# Mutations in a nanobody modelled against a Calditrichota MAM domain-containing protein

A protein surface that mixes exposed hydrocarbon with acidic side chains and glycine-containing loops poses an awkward chemical problem. A binder has to cover the nonpolar parts without burying polar groups that it cannot pair. The target here, a MAM domain-containing protein from a Calditrichota bacterium, presented such a surface, and the binder was a 121-residue nanobody (VHH).

Target sequence, possibly a single domain of the protein: MLFNSFESARDTTNWYWTGTHSFSSDVPPGGGGQALEVSGGNIFPIGTFITQPLRYGGYFTLQCWGKIRGNGGYVELATISDHEVSDAIQAEIIEPQWQFVRASDTLYCPPNKSLMLTLQAGMVRDGQILVDLIEIKKIASAGNPPPERRRLSKK

Starting nanobody: QVQLVESGGGLVQAGGSLRLSCAASGFTYSVWRMEWYRQAPGKEREGLGMIRPVGHGTRYADSVKGRFTISRDNAKNTVYLQMNSLKPEDTAVYYCNVVQYASGGGFIYYWGQGTQVTVSA

Here is the predicted structure of the unmutated complex.
Amino acid sequence: MLFNSFESARDTTNWYWTGTHSFSSDVPPGGGGQALEVSGGNIFPIGTFITQPLRYGGYFTLQCWGKIRGNGGYVELATISDHEVSDAIQAEIIEPQWQFVRASDTLYCPPNKSLMLTLQAGMVRDGQILVDLIEIKKIASAGNPPPERRRLSKK
Amino acid sequence: QVQLVESGGGLVQAGGSLRLSCAASGFTYSVWRMEWYRQAPGKEREGLGMIRPVGHGTRYADSVKGRFTISRDNAKNTVYLQMNSLKPEDTAVYYCNVVQYASGGGFIYYWGQGTQVTVSA
């Protein structure tokens, strides 16, 4: 389980950034003193955090608090190995007030692969999102998958 | 060497449709996503939308949502921009890019040369 409340400058020091980021005192319920703000420019801003390889892998969910101050964005969780992304899930940030958001799918990570967490603000110059309390939870072991309850697509 | 070639631009009347293509080659690492941009004379480049090779999906700027659609053909390593209900304000040079995940956790952006779209009143 990975959790980030963005209460310390160190909470972003192991991240890779192609856009801008800062801390904001605008926080959701239970968000503490600050949240992470990701701002757009002439390109789509991206912040990325990659875990160490997960020895046992598993099935993972993604949730956070988010709000927009322009165009929307997302928080994305992906499985990555040797610089190749094989699957991803998203929590969409689309509301102008703080909203708890949860990715609708679970992500399978095979043993010895990493998780990559990505933040992206909007698609235009004034795109901006705020995020806080990002949580990645393991909900099942690789050998014991969760029940399949989705009816939208099985392909 | 990564190369991106946009094509399909041209002159079209307002209300018309046009399909742009972005053919990509030369990748060393998996493509994270492909994006479409445009730039009108004297204006800053504007992001239009993106598509990922895996997972869900596409995203669009509000200015084109409902009118433009991004799709891909993985066999041809090509991404398309279908533009419908075109307006004179859609006149611009249209660019694609590829965002590729790189060693060390960052992303590398590769750009095409652009294709001109002109929408007459």

All structures and binding effects described here were computed and would need experimental confirmation. Residues were numbered sequentially along each chain, not by an antibody scheme. Every mutation was made in the binder, and each mutant was built on and compared with the running best. At first this was the starting nanobody, which could not be placed on the target with confidence.

## G47P

For binding to the target, G47P was predicted to be harmful. Proline restricts the backbone and removes an amide hydrogen at a framework position where glycine had allowed wide freedom. Neither form had a reliable pose, so no contact could explain the decline, and the starting design was retained.

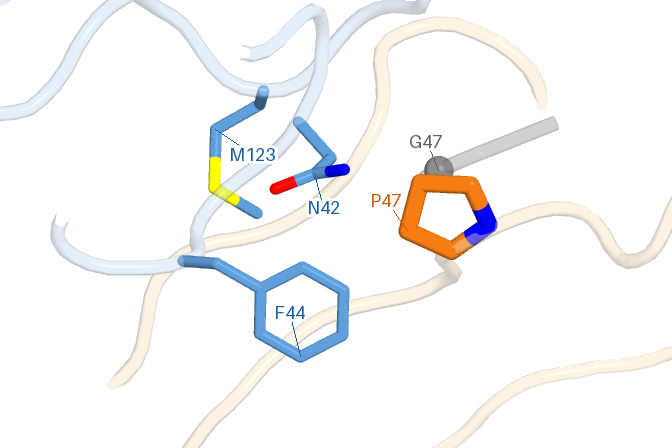
G47P beside target N42, F44 and M123, with the old side chain in gray, the new one in orange and target residues in blue. Only one of the repeated predictions is pictured each time, with dashes for its possible hydrogen bonds; the discussion ignores those that don't recur across predictions.

## L48F/Y101W

Mutant L48F/Y101W showed diminished target binding in the prediction. Both mutations added bulk, one in the binder's framework and the other in CDR3. The placement stayed uncertain, and the loss could not be divided between them.

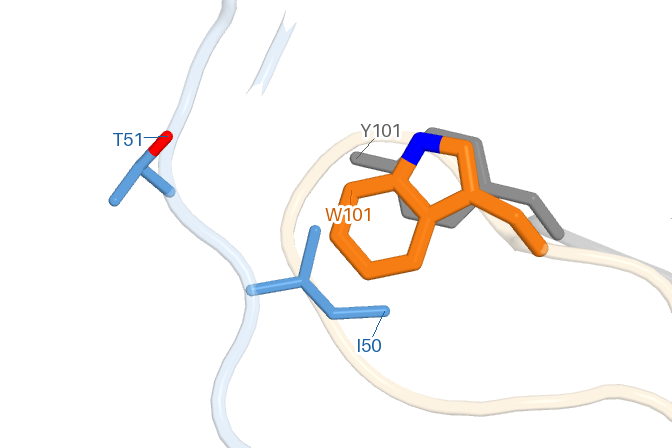
Y101W with target I50 and T51, the old binder overlaid on the new pose.

## L48F

A single change was made to the binder, L48F, and the predicted outcome was a decline. The framework phenylalanine was therefore unfavorable even without Y101W. A rigid ring may fit less well than leucine here, although there was no trustworthy interface against which to check this.

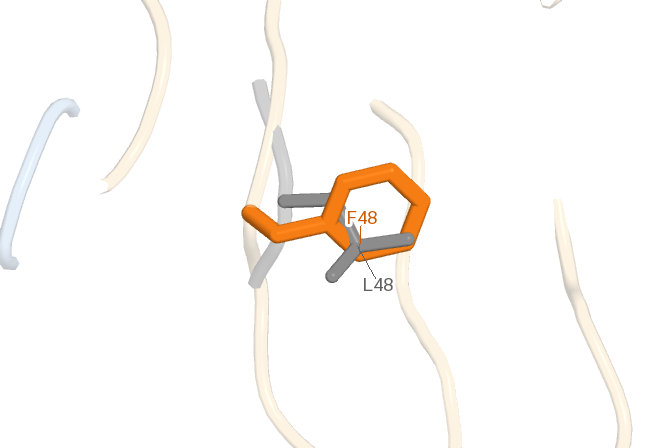
L48F, with the old binder overlaid on the new pose and no target residue near enough to draw.

## S103T/G106P

S103T/G106P was computed to be harmful for binding. A branched side chain and a proline would both narrow the conformations open to the binder's CDR3. Any such stiffening failed to produce a well-defined complex, and the pair was discarded.

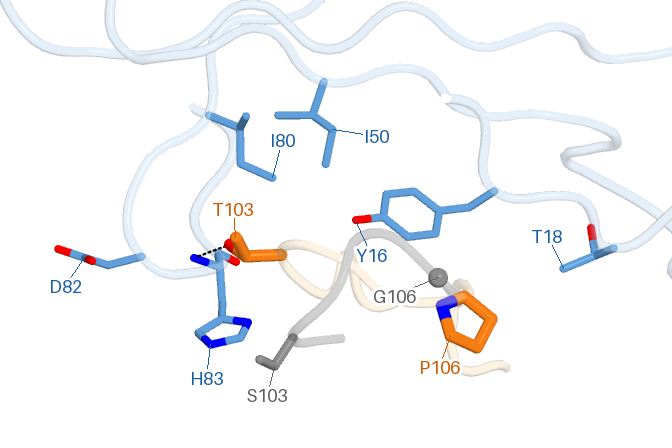
S103T/G106P with target Y16, T18, I50, I80, D82 and H83.

## Y29S/S30R

In mutant Y29S/S30R, modelled target binding was diminished. The binder's CDR1 lost an aromatic ring and gained a long cationic side chain next door. With the docking unresolved before and after, the cause remained unknown.

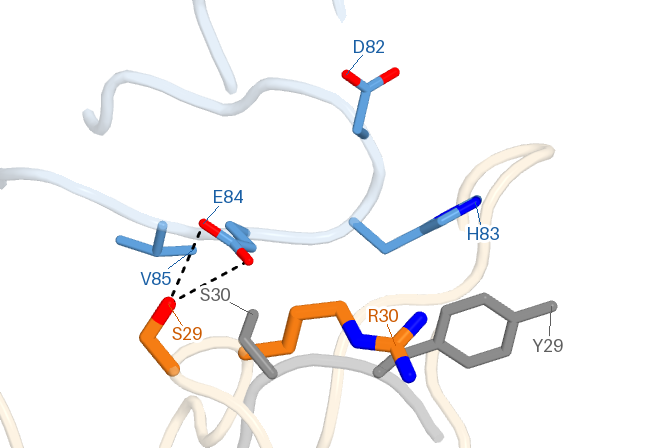
Y29S/S30R with target D82, H83, E84 and V85.

## G47E/V54H

The binder received G47E/V54H, and the expected outcome for binding was a decline. These mutations placed a carboxylate in the framework and exchanged a small hydrophobic CDR2 residue for a polar ring. No dependable contacts emerged to implicate either one.

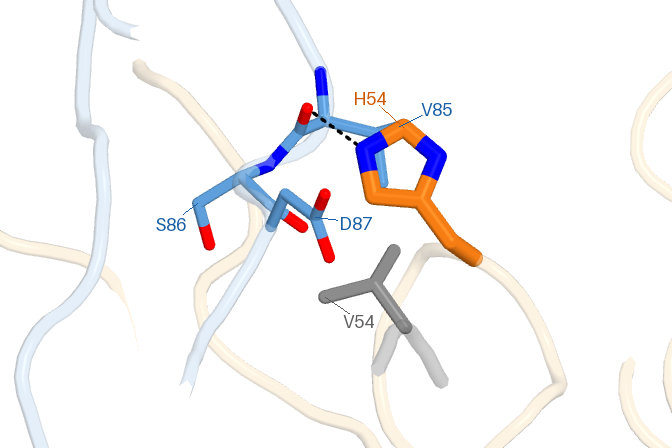
V54H with target V85, S86 and D87.

## Y101S

For target binding, Y101S was predicted to be detrimental. Serine kept a hydroxyl at this CDR3 position but gave up the ring. Because the mutation stood alone, it suggested that the larger side chain was useful, though the uncertain pose could not show how.

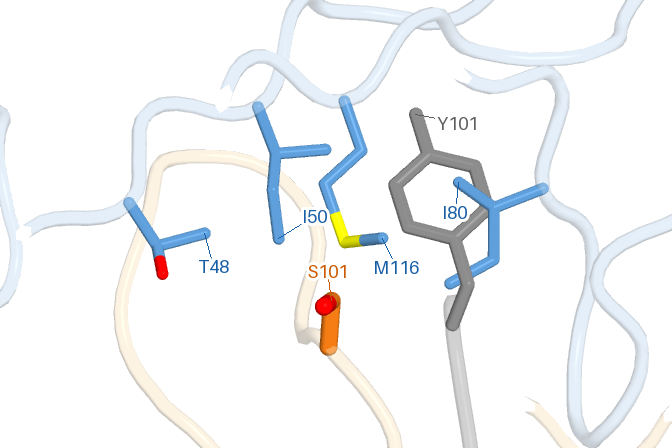
Y101S with target T48, I50, I80 and M116, the old binder overlaid on the new pose.

## G49F/Y101E

Mutant G49F/Y101E had diminished computed binding. A framework glycine became a large aromatic residue, while the CDR3 tyrosine became an acid. The binder again lacked a credible placement, and the two effects were not separable.

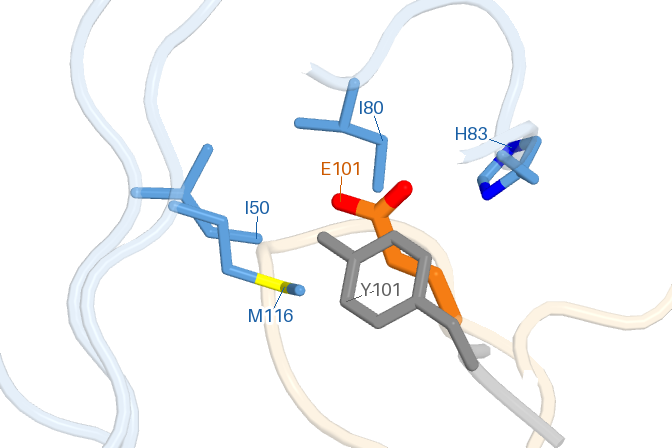
Y101E with target I50, I80, H83 and M116.

## Y29R/G105D

Two changes were made to the binder, Y29R/G105D, and the modelled outcome was a decline. Adding a positive charge to CDR1 and a negative charge to CDR3 left the orientation undetermined, so contacts offered no explanation. The starting design remained the running best.

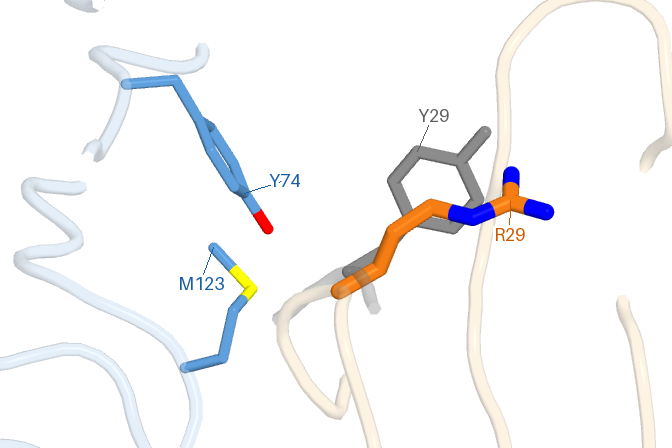
Y29R with target Y74 and M123, the old binder overlaid on the new pose.

## Y109G

For binding to the target, Y109G was predicted to be highly beneficial. The complex now had a well-defined pose, in which the new CDR3 glycine only grazed target I43 and F44. So little contact suggested an indirect gain: the tyrosine may have obstructed this hydrophobic loop, or glycine may have let CDR3 adopt a more suitable shape.

In this pose, binder V99 rested against target I43 and F44, and binder Y101 lay on target I80, H83, V85 and M116. The mutant became the running best.

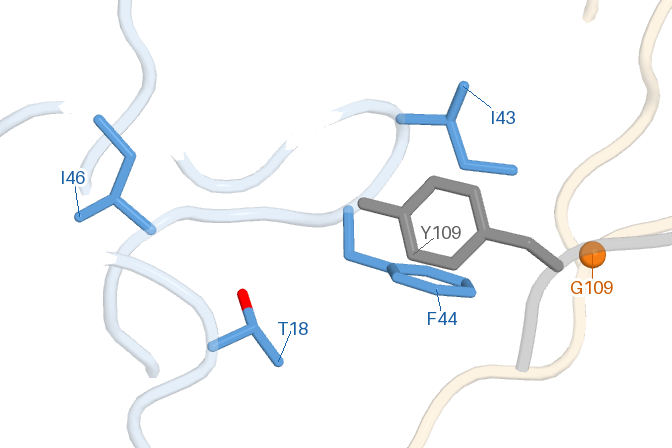
Y109G with target T18, I43, F44 and I46.

## G49A/M50R

Mutant G49A/M50R showed enhanced target binding in the prediction. In the binder's CDR2, M50 had simply leaned on target Y74. R50 instead hydrogen-bonded to Y74 and to the backbone of target A121 and G122, and packed against M123. Arginine plausibly suited this spot because its aliphatic stem can cover methionine while its tip donates to exposed oxygens.

Framework A49, like the glycine before it, only brushed target M123. Elsewhere, binder R59 gained a hydrogen bond to target Q90, and binder W32 lost one to target E76. The contacts pointed toward M50R, but it was not tested alone. Both mutations were carried forward.

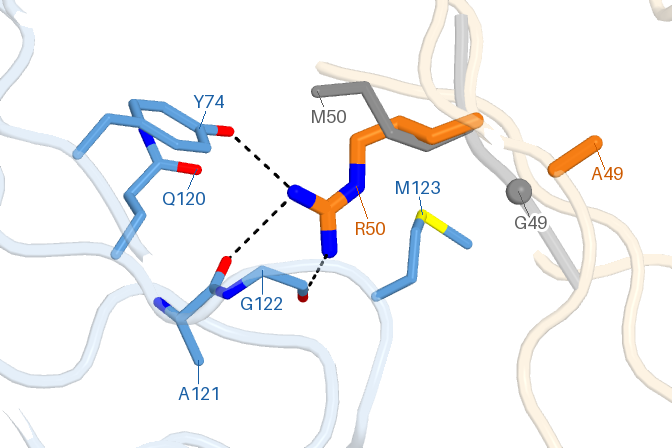
G49A/M50R with target Y74, Q120, A121, G122 and M123.

## Y29T/G105K

Y29T/G105K was introduced into the binder, and the predicted outcome was a steep decline. Binder Y29 had packed against target H83, while G105 had lightly touched target Y16, T48 and I50. The mutant no longer docked reliably. Threonine may have been too short to cover the histidine, or lysine too large and charged for the space beside I50.

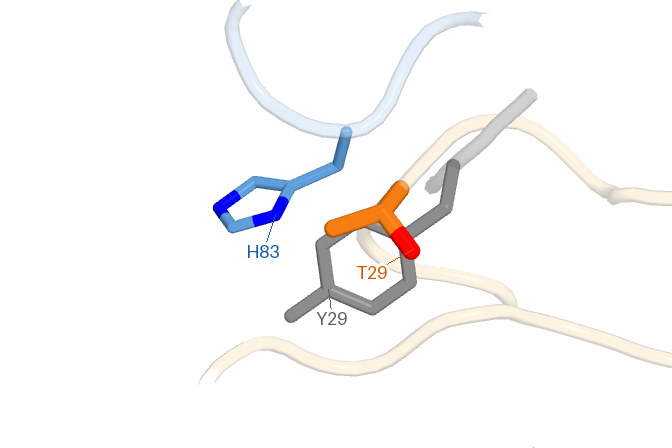
Y29T with target H83.

## Y101K/A102D

For binding, Y101K/A102D was computed to be very harmful. Binder Y101 had covered the largely nonpolar patch of target I80, H83, V85 and M116, and the backbone of binder A102 had hydrogen-bonded to H83. With both residues charged, the pose became uncertain. Burying lysine on that patch would probably be costly, and aspartate may have been repelled by the target acids flanking H83.

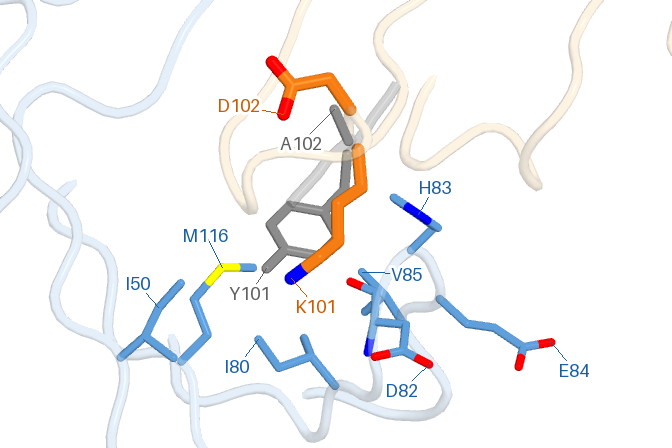
Y101K/A102D overlaid on the earlier design's pose, with target I50, I80, D82, H83, E84, V85 and M116.

## L48N/V99F

In mutant L48N/V99F, expected target binding was greatly diminished. Binder L48 had made only marginal contact with target M123, whereas V99 had sat against target I43 and F44. No convincing complex remained. Phenylalanine may have overfilled the space that valine occupied, although a polar asparagine could also have disturbed framework packing.

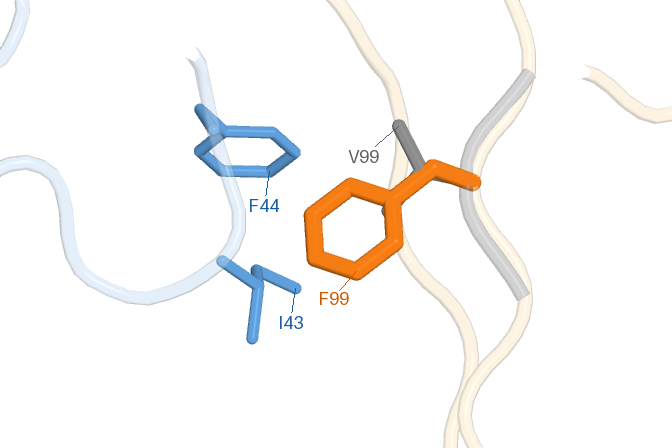
V99F overlaid on the earlier design's pose, with target I43 and F44.

## V99Y/G109Y

The binder was changed by V99Y/G109Y, and the modelled outcome was a large decline. Both positions had faced target I43 and F44, the valine closely and the glycine loosely, and the defined pose disappeared when both carried rings. This agreed with limited room near that loop. However, restoring Y109 might have sufficed to cause the loss, so V99Y could not be judged separately.

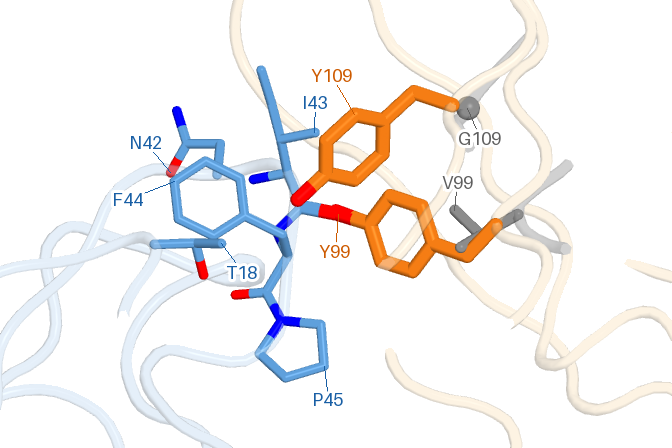
V99Y/G109Y with target T18, N42, I43, F44 and P45.

## N97Q/Y101K

For binding to the target, N97Q/Y101K was predicted to be severely harmful. Binder N97 had packed on target I43, and Y101 on the patch around target I80 and M116. The mutant could not be positioned with confidence. This second large loss involving Y101K supported a need for an uncharged ring there, although the longer glutamine may have contributed.

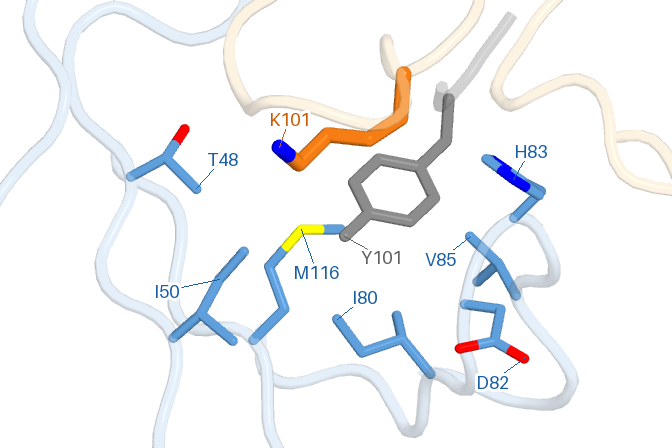
Y101K overlaid on the earlier design's pose, with target T48, I50, I80, D82, H83, V85 and M116.

## Y29W/G47K

Mutant Y29W/G47K showed enhanced computed binding. Binder W29 kept the tyrosine's packing on target H83 and added a hydrogen bond to it. At framework position 47, glycine had scarcely reached target M123. Lysine packed against target N42, M123, V124 and R125 and hydrogen-bonded to the backbone of G41, N42, G122 and V124.

An ammonium group on a long stem suits a cluster of backbone carbonyls, which proline and glutamate, tried earlier in the starting design, could not have served in the same way. Binder S30 exchanged a backbone-to-backbone hydrogen bond with target H83 for one from its side chain, and binder V54 lost its packing on target V85. Both mutations made new contacts, so neither could take sole credit, and both entered the running best.

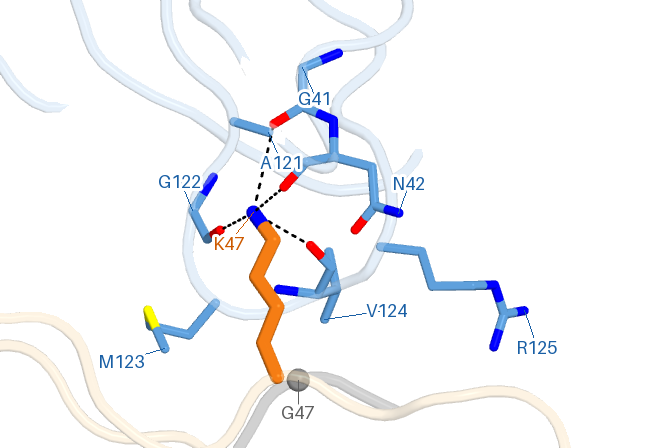
G47K with target G41, N42, A121, G122, M123, V124 and R125.

## F107R/G109S

The changes F107R/G109S were made in the binder's CDR3, and the predicted outcome was a sharp decline. F107 had packed against target F44, P45 and M116, with G109 just touching F44. The mutant adopted a different pose, in which R107 formed a salt bridge with target E92 and lay against I94, while S109 had no persistent contact. The new ion pair apparently did not make up for the original arrangement. Either mutation could have caused the shift, and the pair was discarded.

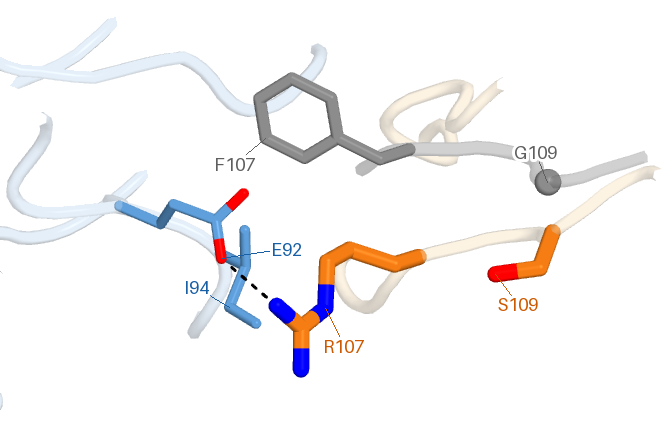
F107R/G109S with target E92 and I94, the old binder overlaid on the new pose.

## The resulting design and what the target favored

The best design overall carried Y29W/G47K/G49A/M50R/Y109G. It had a confidently modelled interface and was predicted to bind far better than the starting nanobody.

Final sequence: QVQLVESGGGLVQAGGSLRLSCAASGFTWSVWRMEWYRQAPGKEREKLARIRPVGHGTRYADSVKGRFTISRDNAKNTVYLQMNSLKPEDTAVYYCNVVQYASGGGFIGYWGQGTQVTVSA

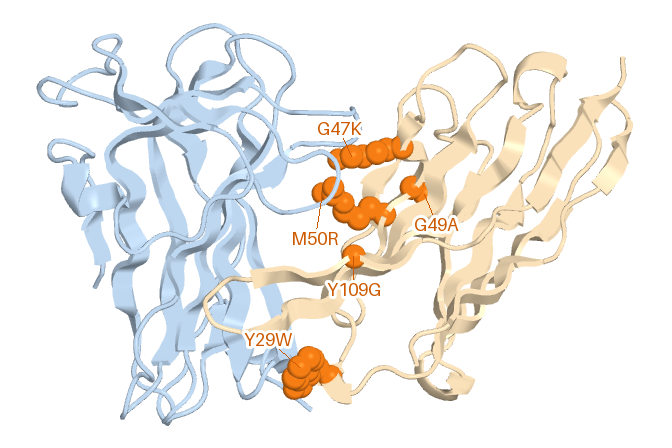
The whole final complex, with the target in pale blue, the binder in pale orange and side chains that differ from the start as orange spheres.

The predictions favored hydrophobic cover for the target's nonpolar patches, with room left beside I43 and F44. Binder Y37 and W111 packed on target I43, V99 on F44, and F107 on F44, P45 and M116, while glycine at binder position 109 gave the one large gain traceable to a single mutation. Aromatic residues also appeared to suit binder positions 101, against target I50, I80, H83 and M116, and 32, against target P45, V85 and Q120. Target H83 was further held by binder W29 and by hydrogen bonds from S30 and the A102 backbone.

Long cationic side chains were favored where they met backbone oxygens or acids. Binder K47 bridged the target loops around N42 and M123, R50 bonded to target Y74 and the A121 backbone, and R33 bonded to the backbone of target I43. Binder R52 and R59 formed salt bridges with target E76 and E92, respectively, and binder E44 paired with target R125, although these binder residues were never varied.

The predictions argued against tyrosine at binder position 109, serine at 101, proline at 47 and phenylalanine at 48. On the weaker evidence of paired mutations, they also disfavored larger residues at 99, charges at 101, 102, 105 or 107, and loss of the ring at 29.